Mutation trials on an antibody Fv against Lipoprotein

Target, Lipoprotein: MRPFLLAALAALALAGCQKSTETAITRTTANGVDTLYSKRTVVDGVARFECMASRSGQCHYLLLDPACRPDAACAKAPIRSFALAVGTTQEFRDLPKGFAQCVSEDRKEQCHRE

Starting Fv, with heavy (HC) and light (LC) chains each numbered sequentially: VH: QVQLVQSGAEVKKPGSSVKVSCKASGGTFRYYYDSWVRQAPGQGLEWMGWIYPPFGTTHYAQKFQGRVTITADESTSTAYMELSSLRSEDTAVYYCARLQRNGMYWGQGTLVTVSS VL: DIQMTQSPSSLSASVGDRVTITCRASQGILSVLNWYQQKPGKAPKLLIYDASSLKSGVPSRFSGSGSGTDFTLTISSLQPEDFATYYCQQLDDKSFTFGQGTKVEIK

A model of the two together, with the target as the first chain:
């Protein structure tokens, strides 16, 4: 067995084990209590959303095309709209790299304020 | 892990009310739901409602709307479920169940028997 | 409220069999779905959360899969202690509804 083939397999295994990890936290607090608390982790293209607190009992999500900014109007429709009960999680494997988001206590049609 | 201990069995007459308690201890977490779930003899699990104690918000199954009240006292780590206008078909084991951090933790159940 | 329909209502199987229980939601849901085991006279026990995540301490012969409307609990090699009733529960909306249950009997 050639050393080059073993090194190539090891390099591919290391590349497959190297993780691209992004973490985003949305947290708002009033009177010492979290009114909204959500954590998103993206590891190797798998986005995991965790709702840890919300005044409504749900975290509401809008996921946006990478070309959109959450603080501005965008011609493109949200790629996903969903809610999570506090204490639950959801994974998605099909989101475009660099997607934007907003998280809110209640369902919204858009991230930006009008 | 969090442990939930419920109040003891009760025998009630039709038309009366019952209030079941559920005390949490151990691995508690600040943000959680306490659900109440009942099971009539030989039947499946039936979700009745929940409370989200940090804000005192509640949500009830439509079937129980108007008859069930779920409350919590965070200072004693205790949730309560009160069911009014009892009927014989309310005879069941009543469970509390806590949702916290992807876990669902159950009390031991409380048998409520409604008979004339 | 989202209704959950389990199938079959009951089944009999031999030790070592692969057992599959399905749960169908009345509308598309996220994968926020739990599976429980309940033995007679006992409280339910969480097996699977988030459709496919195995709860710590649960044997690896239990697995969950599915998304949208169709979810599956699988026991890869049925054991005598797996005699129980199994329930799914959705947590996708505010009403945390259960399926009607599947009774598994060991022959």
């Amino acid at each position: 067995m050639r050393p080059f083939l073993l090194a190539a397999l090891a390099a591919l295994a290391l590349a497959g084990c190297q993780k691209s990890t992004e973490t985003a936290i949305t947290r708002t607090t009033a009177n010492g209590v979290d009114t909204l608390y959500s954590k998103r982790t993206v590891v190797d293209g798998v986005a995991r959303f965790e709702c840890m607190a919300s005044r409504s009992g749900q975290c509401h999500y809008l996921l946006l095309d990478p070309a959109c900014r959450p603080d501005a109007a965008c011609a493109k429709a949200p790629i996903r709209s969903f809610a999570l009960a506090v204490g639950t999680t959801q994974e998605f494997r099909d989101l475009p790299k660099g997607f934007a988001q907003c998280v809110s206590e209640d369902r919204k049609e858009q991230c930006h304020r009008e | 892990q969090v442990q939930l201990v419920q109040s003891g069995a009760e025998v009630k007459k039709p038309g009366s009310s019952v209030k079941v308690s559920c005390k949490a201890s151990g691995g508690t977490f600040r943000y959680y739901y306490d659900s109440w779930v009942r099971q009539a003899p030989g039947q499946g699990l039936e979700w009745m409602g929940w409370i989200y104690p940090p804000f005192g918000t509640t949500h009830y199954a439509q079937k129980f709307q108007g008859r069930v009240t779920i409350t919590a006292d965070e200072s004693t780590s205790t949730a309560y479920m009160e069911l009014s206008s009892l009927r014989s078909e309310d005879t069941a084991v009543y469970y509390c169940a806590r949702l916290q951090r992807n876990g669902m933790y159950w009390g031991q159940g409380t048998l409520v028997t409604v008979s004339s | 409220d989202i209704q959950m329909t389990q199938s079959p209502s009951s089944l009999s199987a031999s030790v070592g069999d692969r057992v599959t229980i399905t749960c169908r939601a009345s509308q598309g849901i996220l994968s926020v779905l739990n599976w429980y085991q309940q033995k007679p006279g006992k409280a339910p026990k969480l097996l699977i959360y988030d459709a496919s995540s195995l709860k710590s301490g649960v044997p690896s012969r239990f697995s969950g899969s599915g998304s949208g409307t169709d979810f599956t609990l699988t026991i890869s090699s049925l054991q005598p202690e797996d005699f129980a009733t199994y329930y799914c529960q959705q947590l996708d909306d505010k009403s945390f509804t259960f399926g009607q249950g599947t009774k598994v009997e060991i022959k």

All structures and binding effects described here were computed, not measured.

In silico, the LC K94Y variant's affinity fell far below that of the starting design. The lysine, in CDR-L3, had rested against target Q58, whereas the tyrosine variant could not be placed reliably on the target. A rigid aromatic ring may have fitted poorly where a flexible side chain had lain. The starting design remained the running best.

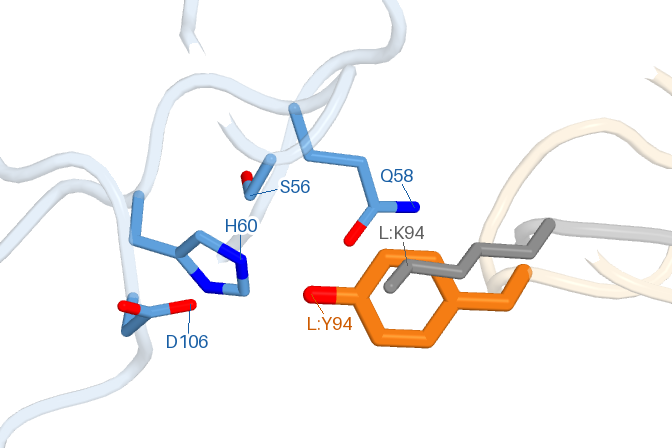
LC K94Y near target S56, Q58, H60 and D106, with the old side chain in gray, the new one in orange and target residues in blue. The close-ups each come from a single predicted structure, whose polar contacts are dashed; the text goes by what most predictions agree on, which may be fewer bonds.

Taken on its own, LC L91R was predicted to disfavor binding strongly and was dropped. The CDR-L3 leucine had packed against target T88. With arginine, no dependable bound structure emerged, so it could only be inferred that this spot lacked room for a long, charged side chain.

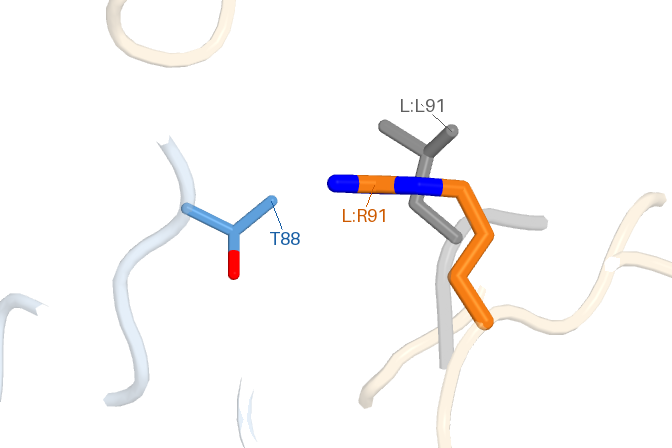
LC L91R beside target T88.

Carrying LC L91Q, the binder formed a modelled interaction far weaker than that of the running best. Replacing the leucine next to target T88 again left the binding mode uncertain. Since glutamine is neutral, charge alone could not explain both results; a polar group reaching too far into the interface might. Leucine was retained.

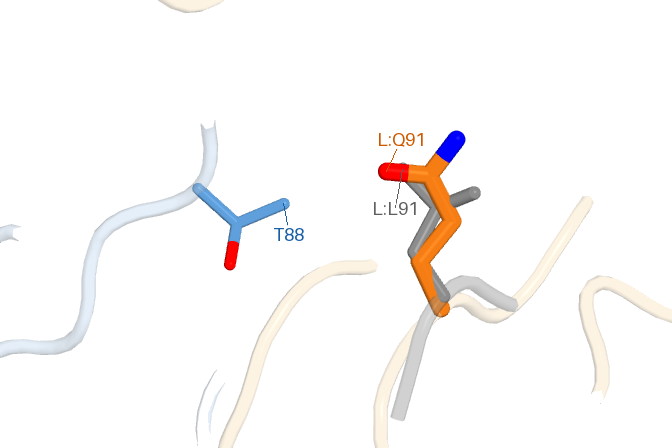
LC L91Q beside target T88.

With HC F29Y and LC D92S together, computed affinity improved over the running best. In CDR-H1, the phenylalanine had made no lasting target contact, while tyrosine, with its added hydroxyl, hydrogen-bonded to the backbone of target M52. In CDR-L3, serine only grazed target Q58 and A83, as aspartate had. The new bond was a plausible cause, but neither mutation was tested alone. Both were carried forward.

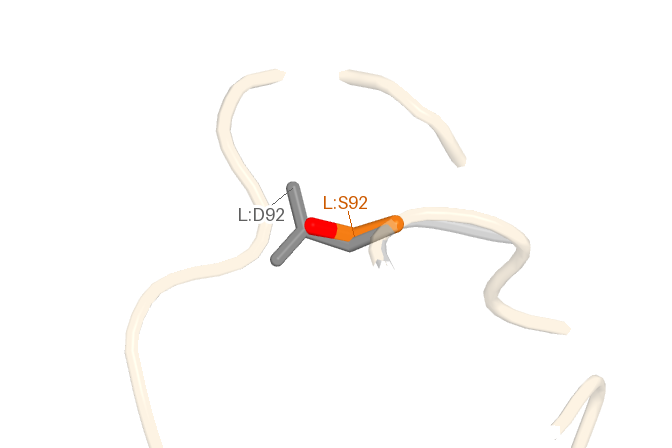
LC D92S, with no target residue near enough to be drawn.

By itself, HC Y31I was predicted to harm binding severely and was discarded. This CDR-H1 tyrosine had hydrogen-bonded to both the backbone and the side chain of target D34 while lying against D34 and A53. Isoleucine held no stable contact, probably because a short, branched hydrocarbon offered neither the reach of the ring nor its hydroxyl.

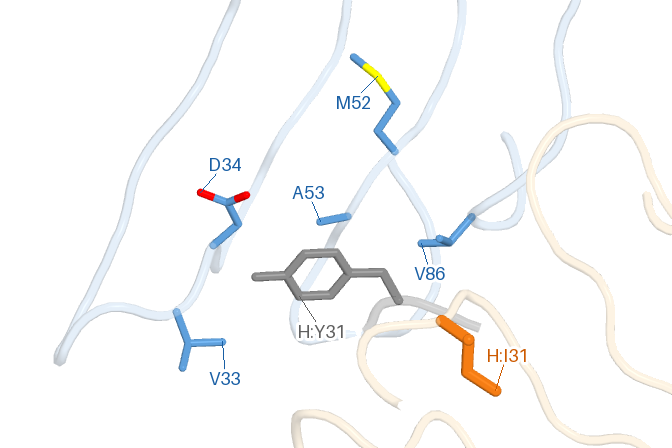
HC Y31I with target V33, D34, M52, A53 and V86.

With LC F96N, the predicted interaction was much weaker than that of the running best. The CDR-L3 phenylalanine had covered target A85, a natural nonpolar pairing, and asparagine found no steady partner. The heavy chain's contacts shifted too. HC Y31 gained packing with target Y37 and M52, and HC W50 with target G57, but HC Y31, Y33 and Y52 lost their hydrogen bonds to the target backbone at D34, V86 and S54, respectively. The ring may have helped seat both chains, and it was kept.

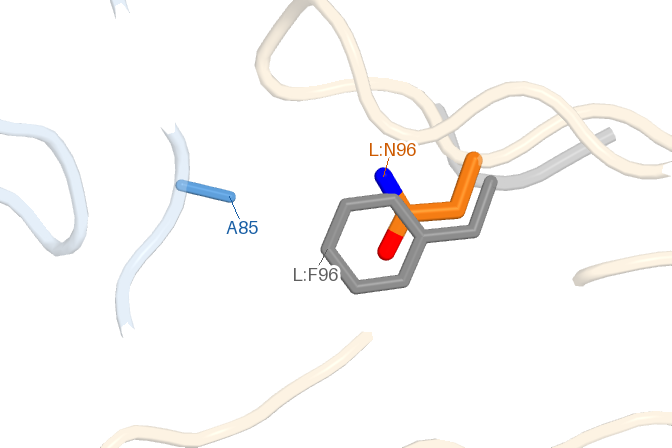
LC F96N beside target A85.

The LC K94A variant's computed affinity declined relative to the running best, so lysine stayed. Alanine scarcely reached target Q58, against which lysine had packed. Together with the tyrosine result, this suggested that the position needed both length and flexibility.

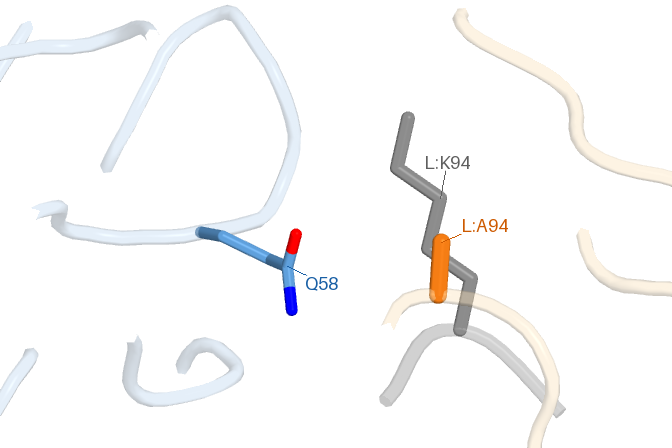
LC K94A beside target Q58.

Taken alone, HC Y31Q appeared to disfavor binding in the model and was not adopted. Glutamine preserved the contact with target A53 but lost the tyrosine's packing and hydrogen bonds at target D34. A polar tip was apparently insufficient without a ring to position it.

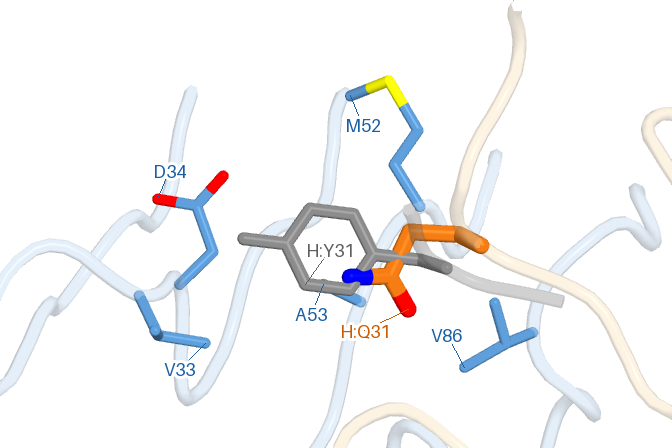
HC Y31Q with target V33, D34, M52, A53 and V86.

Carrying LC D93Q, the binder roughly matched the running best in predicted binding strength. Aspartate and glutamine both merely brushed target Q58, so the charge at this peripheral CDR-L3 position seemed to matter little. The mutation was not carried forward.

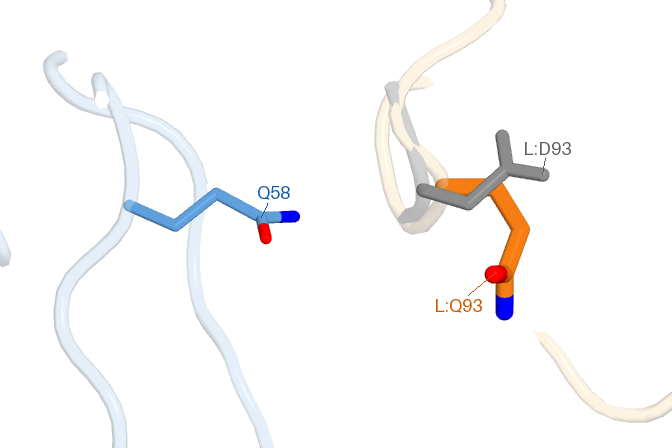
LC D93Q beside target Q58.

In silico, the LC S31T variant's affinity was on par with the running best. This CDR-L1 position kept its backbone hydrogen bond to target Q90, and threonine added packing and a further bond to that residue. Elsewhere, HC Y31, L99 and R101 gained contact with target V33, G87 and M52, respectively. However, hydrogen bonds from HC Y31 to target D34 and from HC Y33 to the target V86 backbone disappeared, as did HC F55's contact with target T35. Gains and losses may have cancelled, and serine stayed.

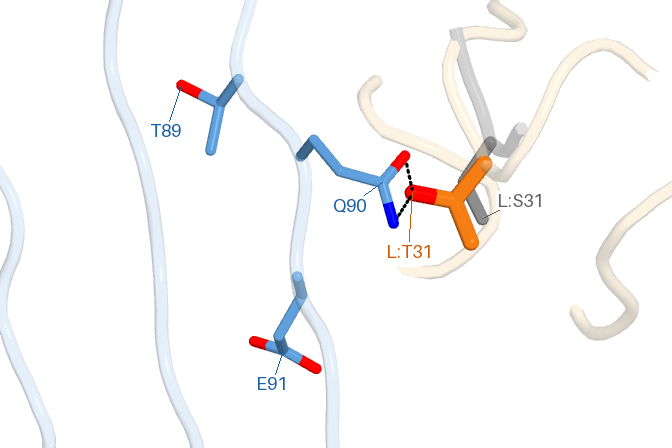
LC S31T with target T89, Q90 and E91.

On its own, HC Y33L was predicted to favor binding, and the variant became the running best. The CDR-H1 tyrosine had hydrogen-bonded to the backbones of target G57 and V86 and packed against both residues and A85. Leucine kept only the packing with V86, and HC Y52 lost its bond to the target S54 backbone. In exchange, HC W50, T57 and L99 settled against target G57, S56 and G87, respectively. The smaller side chain may have let its neighbors approach these target loops, whose glycines leave the backbone accessible.

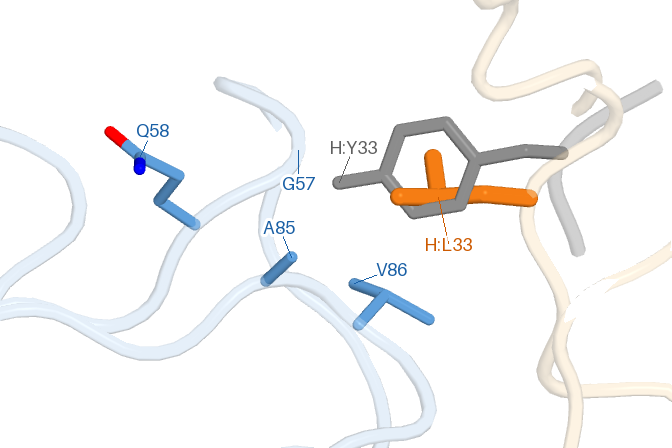
HC Y33L with target G57, Q58, A85 and V86.

Bearing both HC F55W and LC D50E, the binder formed a modelled interaction about as strong as that of the running best. In CDR-H2, tryptophan preserved the phenylalanine's contacts with target V33, T35 and R55 and added a hydrogen bond to the target D34 backbone. In CDR-L2, glutamate kept the aspartate's bond to target T89, packed against T89 and Q90, formed a salt bridge with target R48 and bonded to the target E91 backbone. It also brought its negative charge close to that of E91, while LC S31 lost a bond to target Q90. These costs may have offset the gains, although the mutations were not separated. Neither was kept.

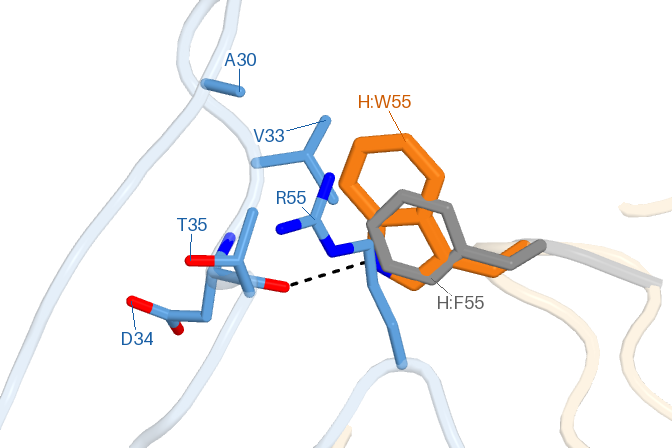
HC F55W with target A30, V33, D34, T35 and R55.

The LC V32Q variant's predicted affinity improved over the running best. The CDR-L1 valine had only skimmed target L84 and Q90. Glutamine lay against L84 and hydrogen-bonded to target T88, Q90 and the backbone of T89. HC Y52 also regained its bond to the target S54 backbone, though packing was lost between HC L99 and target G87 and between LC L91 and target T88. A longer side chain whose amide both donates and accepts hydrogen bonds probably suited this polar strand. The mutation was carried forward.

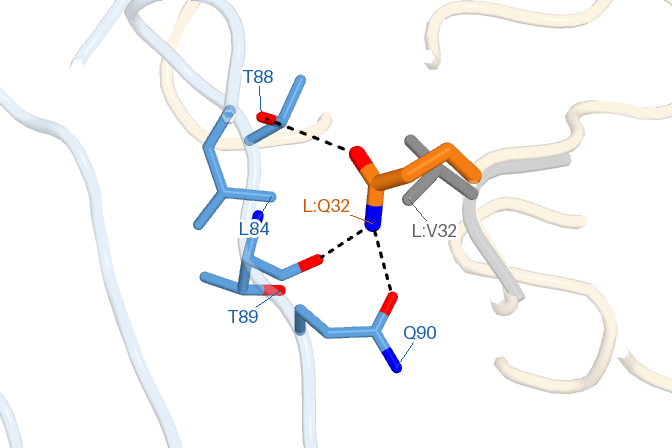
LC V32Q with target L84, T88, T89 and Q90.

In isolation, HC N102G appeared binding-neutral in the model and was not kept. Glycine preserved the backbone-to-backbone hydrogen bond between CDR-H3 and target G87. The asparagine's bond to target T89 was lost, along with one from LC S31 to target Q90, suggesting that this position contributed mainly through its backbone.

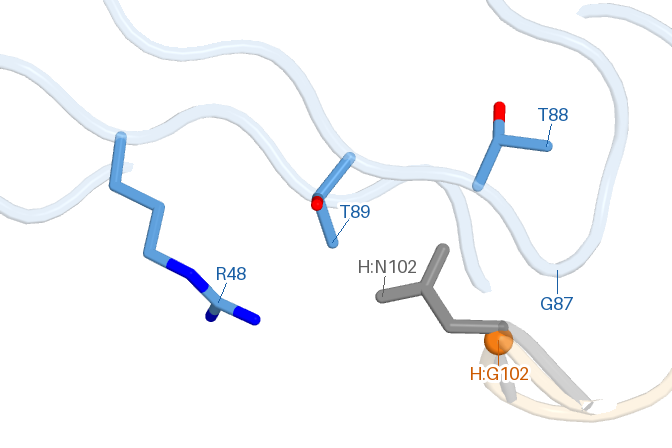
HC N102G with target R48, G87, T88 and T89.

With LC L91T, the computed interaction was comparable to that of the running best, and leucine stayed. By now the leucine made only glancing contact with target A85 and T88, and threonine did likewise; elsewhere, HC Y31 lost a hydrogen bond to target D34. Compact threonine may have fitted where arginine and glutamine had not, although those were tested on an earlier design with closer packing here.

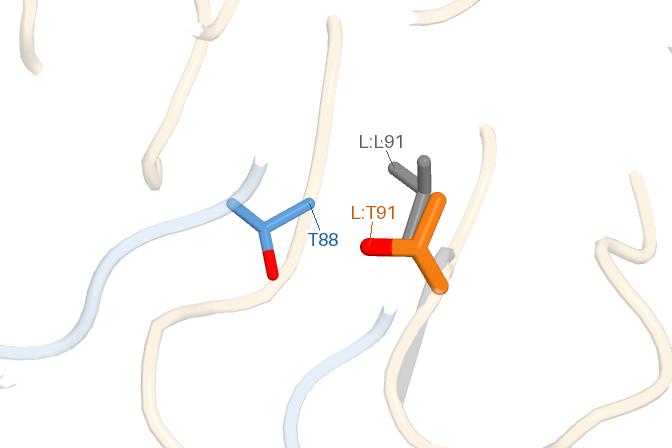
LC L91T beside target T88.

In silico, the variant combining LC L30M and LC K94R had an affinity level with the running best. In CDR-L1, methionine occupied the same largely aromatic patch as leucine, formed by target F82, Q90 and F92. In CDR-L3, arginine retained the lysine's packing against target Q58 and added a hydrogen bond to it. Both mutations conserved side-chain character, which probably explained the similar result. Neither was adopted.

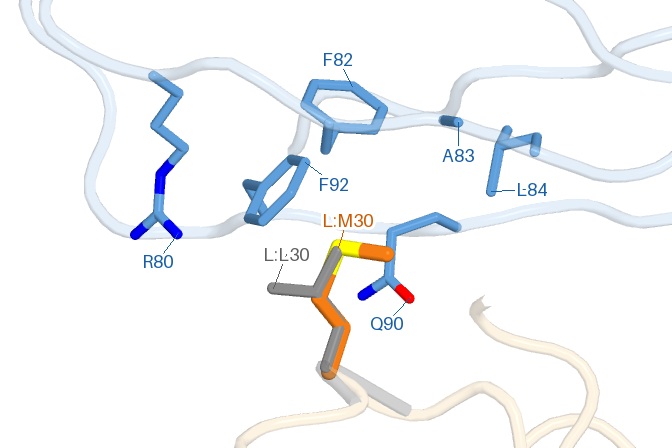
LC L30M with target R80, F82, A83, L84, Q90 and F92.

Taken on its own, HC T57L was predicted to leave binding about unchanged, so threonine stayed. Leucine maintained the CDR-H2 contact with target S56 but lacked the hydroxyl to bond to the target R55 backbone. LC D50 gained packing with target T89, while HC Y31 lost a bond to target D34, and HC W50 and Y52 lost packing with target G57 and R55, respectively. The contacts did not explain why these losses cost so little.

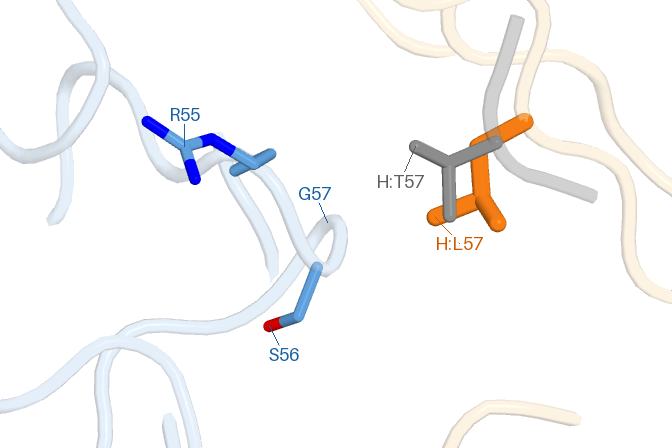
HC T57L with target R55, S56 and G57.

Carrying HC L99E, the binder was predicted to interact far more weakly than the running best. The CDR-H3 leucine had sat against target T88, and the glutamate variant gave no trustworthy bound arrangement. Burying a carboxylate without a compensating charge was one possible cause. The mutation was discarded.

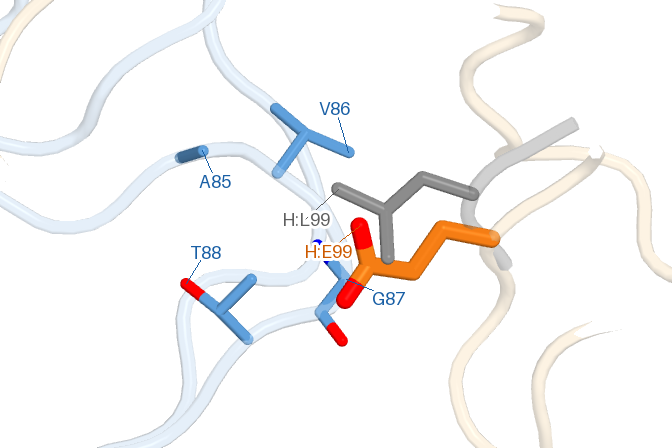
HC L99E with target A85, V86, G87 and T88.

The best design overall carried HC F29Y, HC Y33L, LC V32Q and LC D92S. Its predicted binding was far better than that of the starting design, and its interface was modelled with confidence.

Final Fv: VH: QVQLVQSGAEVKKPGSSVKVSCKASGGTYRYYLDSWVRQAPGQGLEWMGWIYPPFGTTHYAQKFQGRVTITADESTSTAYMELSSLRSEDTAVYYCARLQRNGMYWGQGTLVTVSS VL: DIQMTQSPSSLSASVGDRVTITCRASQGILSQLNWYQQKPGKAPKLLIYDASSLKSGVPSRFSGSGSGTDFTLTISSLQPEDFATYYCQQLSDKSFTFGQGTKVEIK

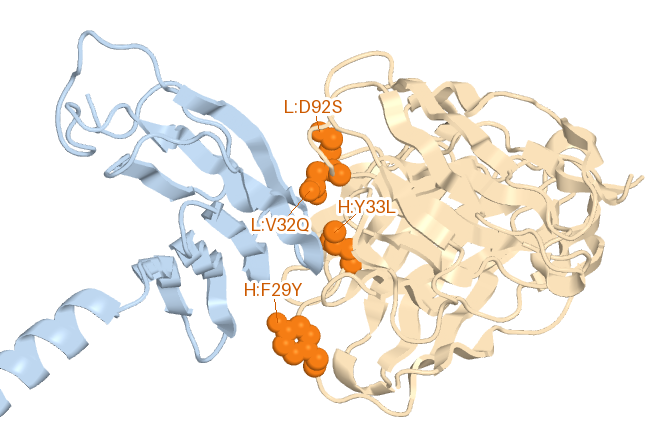
The whole final complex, with the target in pale blue, the binder in pale orange and side chains that differ from the start as orange spheres.

Overall, the predictions favored tyrosine at HC 31 to engage target D34 and A53, phenylalanine at LC 96 over target A85, and leucine at HC 99 against target T88. They preferred leucine to the bulkier tyrosine at HC 33, a glutamine at LC 32 bonding along target T88 to Q90, and a long, flexible, basic residue at LC 94 beside target Q58. HC Y29 and LC S92 were supported only as a pair, and the bond from HC Y29 to target M52 was not among the final contacts.

The modelled interface also rested on an aromatic ring at HC 55 against target V33, T35 and R55, a nonpolar side chain at LC 30 against target F82 and F92, and the HC 102 backbone at target G87. Extra hydrogen bonds alone did not reliably improve predicted affinity. The predictions argued against long polar side chains at LC 91, an acidic residue at HC 99, tyrosine or alanine at LC 94, and removal of the rings at HC 31 and LC 96.